Substitutions in an antibody Fv against a putative RelE-like toxin

Target, a putative RelE-like toxin protein from Escherichia coli: MRYQVKFREDALKEWQKLDKAIQQQFAKKLKKCCDNPHIPSAKLRGIKDCYKIKLRASGFRLVYQVIDEQLIIAVVAVGKRERSDVYNLASERMR

Starting Fv: VH: QVQLQESGPGLVKPSQTLSLTCSFSGFSLTDGRYDVGWIRQPSGKGLEWLAYIDNNGNTNYNPSLKSRLTISKDTSKNQVSLKITSVTAADTAVYFCARSFTLAVDYWGQGTLVTVSS VL: DIQMTQSTSSLSASVGDRVTITCRASQRLGFSLAWYQQKPGKAVKLLIYYAFIFMSGVPSRFSGSGSGTDYTLTISSLQQEDFATYFCQQANGSTGTFGQGTKLEIK

The predicted pose of the binder on its target:
């Protein structure tokens, strides 16, 4: 794997509240990102170097930042996308 | 900073009750993200979960030792205690206080040696 | 319950070597596996959880891989501070069980 996955402390709080099945689904997708995290179709507008992962069936979203200098994928926020709260949280955390 | 500090008797005679206390700083026992509990390591052997307790007070015990274990917490003192009844030489070990999320232990105490000997 | 096996109890290596430590579960874990480093006189340190997610401050020479029942911890270029005992742990059941440990010693 070229990139290592880390969680911001606030994102880890959200991760810990997820059902185990949701954690497993996100982990599978994050592991694929470790080889090539720059996925153009997943790139977020307005948040530098951030990308989204969606779990369509459950409605959960995860935002990660790519830090190329350190070869790190940093998880910035995770949660349910009912009111765009995850993307707003990611934007605020990235200021 | 999160810190975990074990306190225990050092030496316990067979058939007696072993009592351990862990003091926590840098986080609250009411935090729903974390379970807290106890792991032990007999000399030259592997690690063994004994018991843990969640923020609501729900307990989980190692099934092979369950009849001898009692875990409790005092949220006002930020402390967790473990009692092991009817100890034998097999209970001689280093005892670690532990904080975990989804069973992964992100903070360990330094450990306290307890010897069961006549 | 889930049994964790580290078939190698002791491993000798030199600074600069590539070292691989293995762990096998008695049933499938998916990603619910953690790796720990234990040194005498120091608190046990969580290195990797969820099979591949790194804790803050863990050097990039460490890597975790595997899913299902077979897992590895690899140190790509061994450093003096890496000589320690390494444990795997399953985090899939109601209690976590640990492997027996692999002691990494100076050759």
């Amino acid at each position: 794997m070229r990139y290592q996955v880390k969680f911001r402390e606030d994102a880890l709080k959200e991760w810990q509240k997820l059902d185990k099945a949701i954690q497993q689904q996100f982990a599978k997708k994050l592991k694929k990102c470790c080889d090539n995290p720059h996925i153009p179709s997943a790139k977020l507008r307005g948040i530098k170097d951030c990308y989204k992962i969606k779990l369509r069936a459950s409605g959960f979203r995860l935002v990660y930042q790519v830090i190329d200098e350190q070869l790190i994928i940093a998880v910035v926020a995770v949660g349910k996308r009912e009111r765009s709260d995850v993307y707003n949280l990611a934007s605020e955390r990235m200021r | 900073q999160v810190q975990l500090q074990e306190s225990g008797p050092g030496l316990v005679k067979p058939s007696q009750t072993l009592s351990l206390t862990c003091s926590f700083s840098g986080f609250s026992l009411t935090d729903g993200r974390y379970d807290v509990g106890w792991i032990r390591q007999p000399s030259g052997k592997g690690l063994e979960w004994l018991a843990y307790i969640d923020n609501n007070g729900n307990t989980n015990y190692n099934p092979s030792l369950k009849s001898r274990l009692t875990i409790s917490k005092d949220t006002s003192k930020n402390q967790v205690s473990l009692k092991i009844t009817s100890v034998t030489a097999a209970d001689t070990a280093v005892y670690f206080c532990a904080r975990s999320f989804t069973l992964a232990v992100d903070y360990w105490g330094q450990g306290t040696l307890v010897t069961v000997s006549s | 319950d889930i049994q964790m096996t580290q078939s190698t109890s002791s491993l000798s290596a030199s600074v600069g070597d590539r070292v691989t430590i293995t762990c096998r579960a008695s049933q499938r874990l998916g990603f619910s596996l953690a790796w720990y480093q234990q040194k005498p006189g120091k608190a046990v340190k969580l290195l990797i959880y969820y099979a591949f997610i790194f804790m803050s401050g863990v050097p990039s020479r460490f890597s975790g891989s595997g899913s299902g029942t077979d897992y590895t911890l690899t140190i790509s270029s061994l450093q003096q501070e890496d000589f320690a005992t390494y444990f795997c742990q399953q985090a899939n059941g109601s209690t976590g069980t640990f492997g027996q440990g692999t002691k990494l010693e100076i050759k």

The site ran from an N-terminal strand of the target (Gln4 to Phe7) across a helical surface, with nonpolar residues such as Trp15, Ala27 and Leu30 among lysines and glutamines. VL covered most of it, while VH lay near target Gln16. All structures and binding outcomes here were computed, and none was measured experimentally. Numbering is sequential along each chain, and binder residues carry VH or VL; the rest are the target's.

1. VL Y49F yielded a binder predicted to be tighter than the start. The tyrosine at this framework position had only grazed target Leu12, whereas phenylalanine packed against both Phe7 and Leu12. Removing the hydroxyl probably suited that nonpolar patch. This design became the incumbent, the best so far and the basis for further substitution.

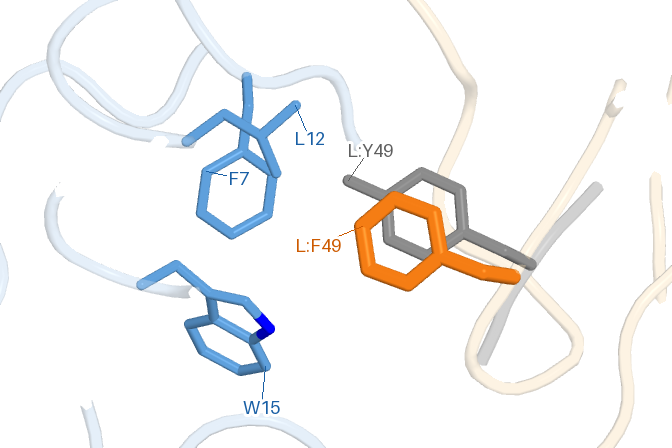
VL Y49F beside target Phe7, Leu12 and Trp15, with the old side chain gray, the new one orange and target residues blue. These views use one predicted model apiece and draw its polar contacts as dashes; a bond that most other predictions lack is treated as absent in the text.

2. The VH F101Y variant's affinity was estimated to be lower than the incumbent's. The CDR-H3 ring stayed on Gln16, reached Gln23 and hydrogen-bonded to the Leu18 backbone, but VL contacts with Cys34 and Lys20 were lost. The new bond may not have repaid the cost of desolvating the hydroxyl, and VH Phe101 stayed.

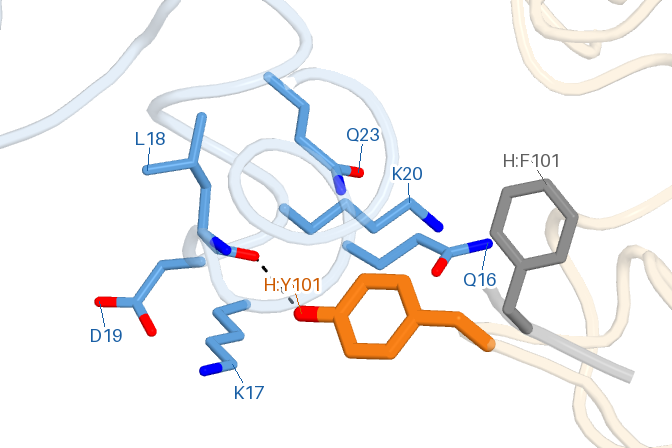
VH F101Y with target Gln16, Leu18 and Gln23.

3. The VL N92S change seemed to do nothing to predicted binding and was not kept. Both residues hydrogen-bonded to Lys20 through the CDR-L3 backbone, which may explain why the side chain mattered little.

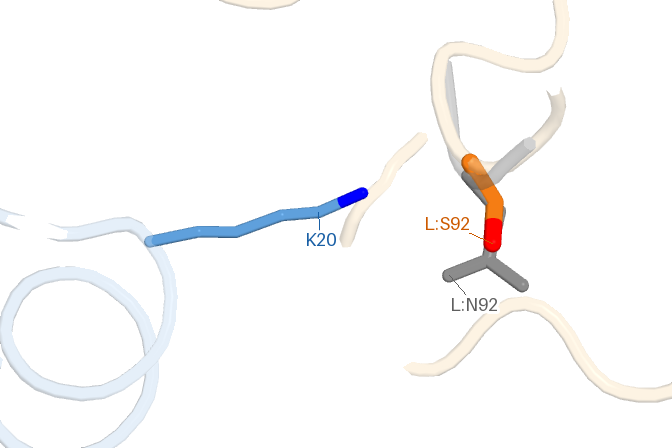
VL N92S with target Lys20.

4. Following VH T102Y, the Fv was predicted to bind more weakly. Threonine had hardly reached Gln23; tyrosine lay against it and bonded to the Leu18 backbone. However, VL Phe49 came off Phe7, and CDR-H1 lost packing against Gln16 and Lys17. The large ring perhaps shifted the Fv on the site, and the incumbent stood.

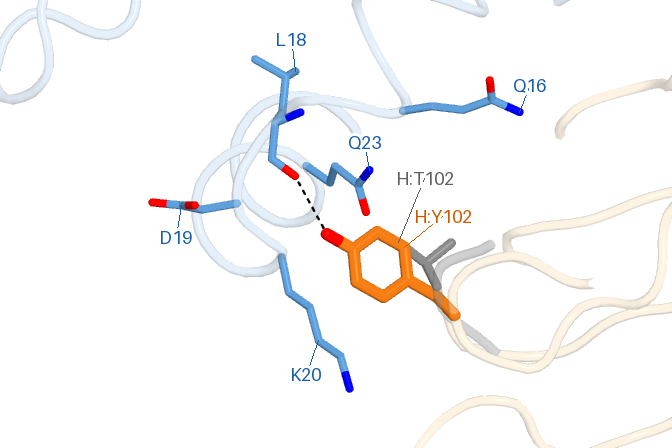
VH T102Y with target Gln16, Leu18, Lys20 and Gln23.

5. Relative to the incumbent, VH Y34T made an equivalent binder in the model. The shorter CDR-H1 side chain gave up a hydrogen bond and packing with Gln16, while VH Arg33 gained a salt bridge to Asp19 and a bond to the Leu18 backbone. These may have balanced out, and VH Tyr34 was retained.

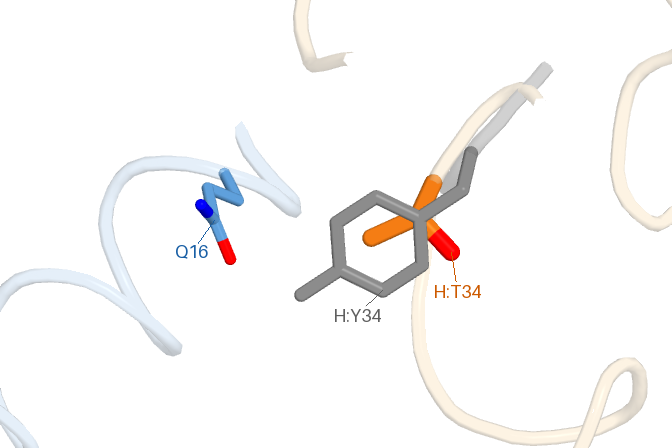
VH Y34T with target Gln16.

6. VL F52V probably yielded a looser binder, by prediction, and was set aside. The CDR-L2 phenylalanine had spanned Val5, Ala27, Leu30, Lys31 and Cys34, while valine reached only Lys31. It seemed too small to fill this largely hydrophobic space between strand and helix.

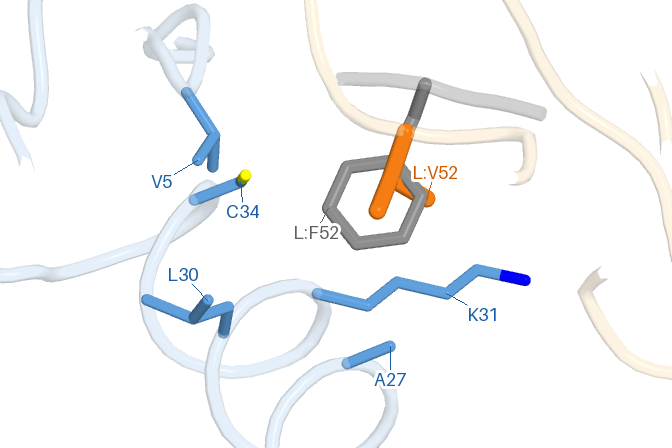
VL F52V with target Val5, Ala27, Leu30, Lys31 and Cys34.

7. The VH R33V variant's estimated affinity was close to the incumbent's. Valine rested against Gln16 and Lys17 as arginine had, suggesting that the positive charge brought little net benefit. VH Arg33 remained.

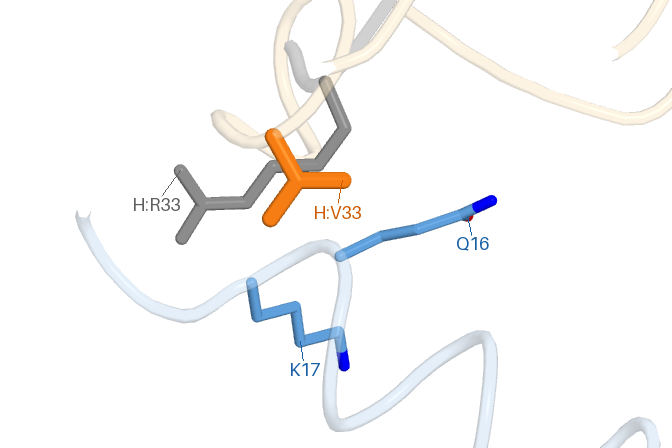
VH R33V with target Gln16 and Lys17.

8. The VL G30A change appeared to help predicted binding greatly. Glycine had made no lasting contact, whereas the new CDR-L1 methyl group sat against Gln24. Elsewhere, VH Thr102 gained packing with Lys20 and a hydrogen bond to Gln23, and VH Arg33 bonded to Gln16. Alanine may also have steadied the loop, since its own small contact hardly explained so large a gain. This design became the incumbent.

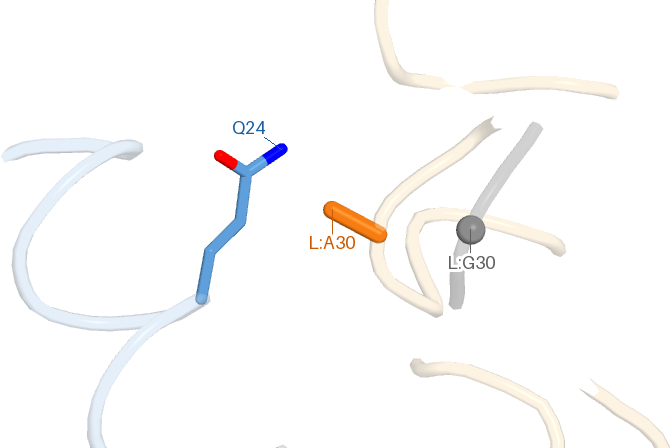
VL G30A with target Gln24.

9. Following VH T102N and VL F54S together, the Fv was expected to bind slightly more strongly. VH Asn102 preserved the hydrogen bond to Gln23 but lost threonine's packing. VL Ser54 gave up the ring's contact with Gln4, yet still touched Lys6 and paired backbone to backbone with Val5, while the VL Val58 backbone gained a bond to Lys6. Neither substitution could be credited alone, and both were carried forward.

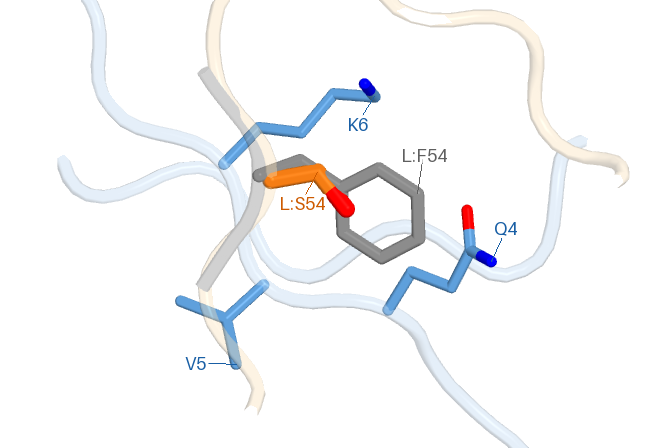
VL F54S with target Gln4, Val5 and Lys6.

10. Compared with the incumbent, VH Y34L with VL S54Q gave an equivalent predicted binder. VH Leu34 traded a hydrogen bond to Gln16 for packing, and VL Gln54 added a bond to Lys6 while holding the Val5 backbone pairing. The effects were either small or offsetting, and neither substitution was kept.

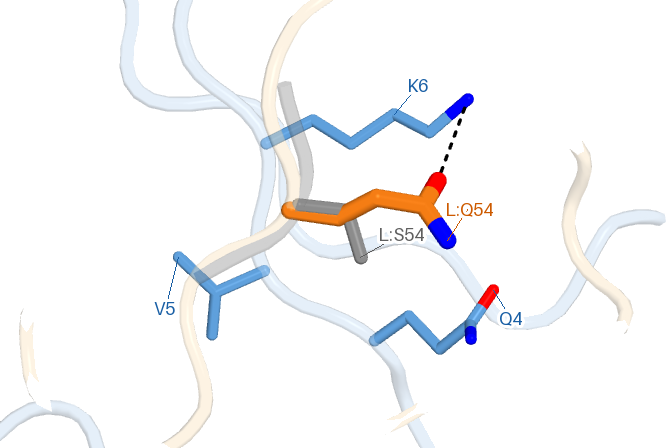
VL S54Q with target Gln4, Val5 and Lys6.

11. VL S54E yielded a binder computed to be about level with the incumbent. Glutamate kept the Val5 pairing and added a salt bridge to Lys6 and a hydrogen bond to Gln4. Competition from water may have left these polar contacts worth little, and VL Ser54 stayed.

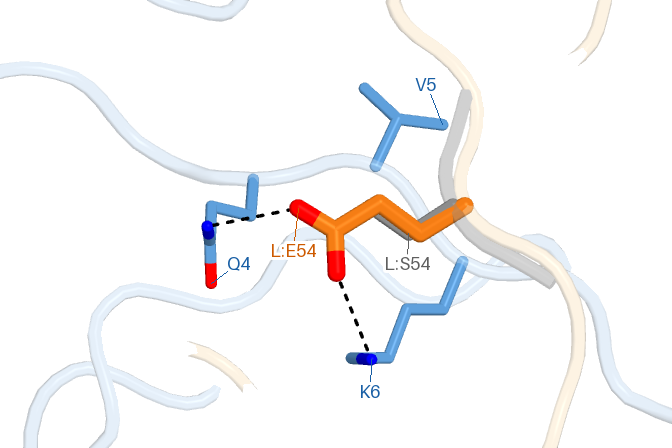
VL S54E with target Gln4, Val5 and Lys6.

12. The VL F52R variant's affinity was estimated to be far below the incumbent's, and it was dropped. Phenylalanine had nestled among Met1, Val5, Ala27, Leu30, Lys31 and Cys34. With arginine the Fv could not be placed reliably, so there were no new contacts to interpret. A positive charge presumably fitted badly in a greasy site bordered by a lysine.

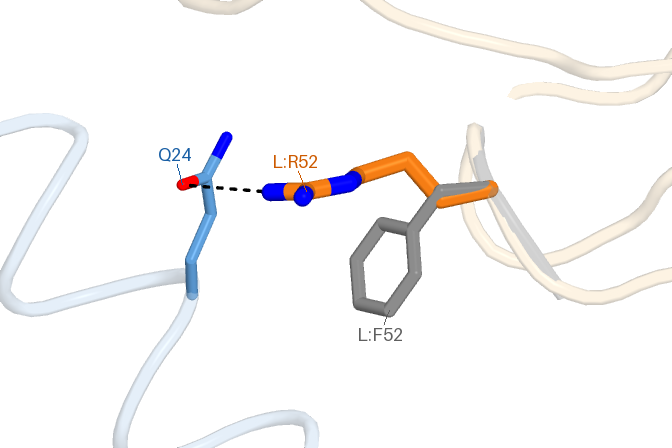
VL F52R with target Gln24, the old binder superimposed on the new pose.

13. The paired VL F31E and VL F49V changes seemed to leave predicted binding about where it was. VL Glu31 exchanged packing across Ala27, Lys28 and Lys31 for a salt bridge to target Lys31. VL Val49 still met Phe7 but no longer reached Leu12 or Trp15. One change might have masked the other, and neither was adopted.

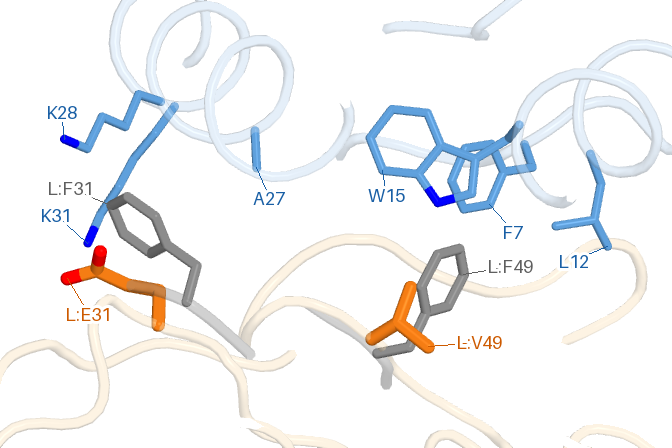
VL F31E and VL F49V with target Phe7, Leu12, Trp15, Ala27, Lys28 and Lys31.

14. After VL F31W, the Fv was modelled to bind far more weakly. Tryptophan still lay on Lys28 and Lys31 but left Ala27. Its neighbours VL Ala30 and VL Ser32 both lost Gln24, and VL Phe49 lost Trp15. The bulkier indole probably pushed CDR-L1 away from the helix, and the incumbent was retained.

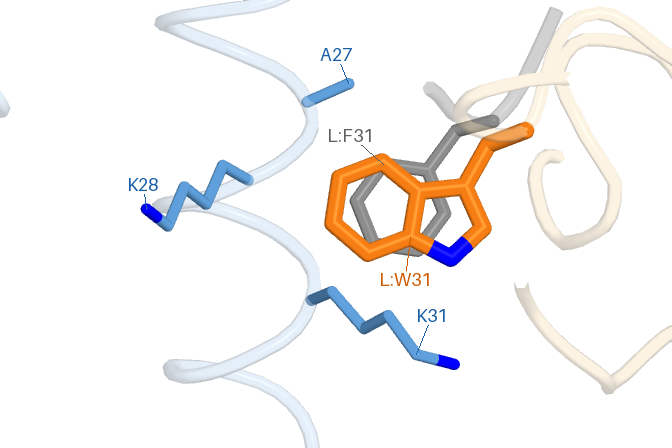
VL F31W with target Ala27, Lys28 and Lys31.

The best design carried VL G30A, VL Y49F, VL F54S and VH T102N, and was predicted to bind far better than the start: VH: QVQLQESGPGLVKPSQTLSLTCSFSGFSLTDGRYDVGWIRQPSGKGLEWLAYIDNNGNTNYNPSLKSRLTISKDTSKNQVSLKITSVTAADTAVYFCARSFNLAVDYWGQGTLVTVSS VL: DIQMTQSTSSLSASVGDRVTITCRASQRLAFSLAWYQQKPGKAVKLLIFYAFISMSGVPSRFSGSGSGTDYTLTISSLQQEDFATYFCQQANGSTGTFGQGTKLEIK

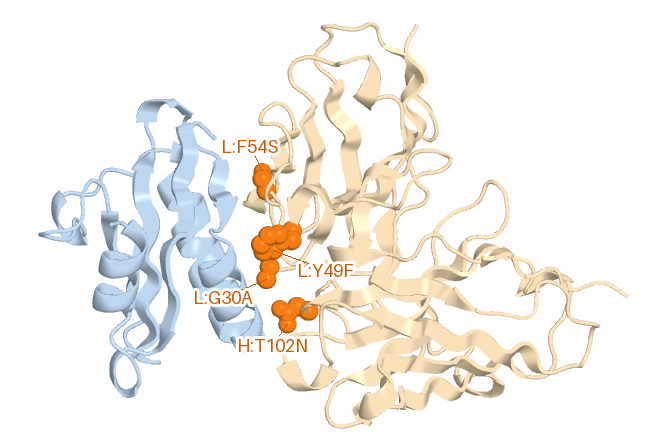
The whole final complex, with the target pale blue, the binder pale orange and side chains that differ from the start as orange spheres.

The predictions favored an interface carried mainly by VL. They preferred a large hydrophobic ring at VL 52, phenylalanine over tyrosine at VL 49, and alanine over glycine at VL 30, against target Gln24. VL Tyr50 and VL Ile53 completed this packing, though neither was varied. VL 31 accommodated phenylalanine, or glutamate when paired with VL Val49.

Side chains were freer where the backbone made the bond, at VL 54 and VL 92, and also at VH 33 and VH 34. In CDR-H3, the predictions favored phenylalanine at VH 101 and a small polar residue at VH 102, within reach of target Gln23. They disfavored tyrosine at either position, tryptophan at VL 31, and arginine or probably valine at VL 52. Close fit without crowding appeared to matter more than extra hydrogen bonds or salt bridges.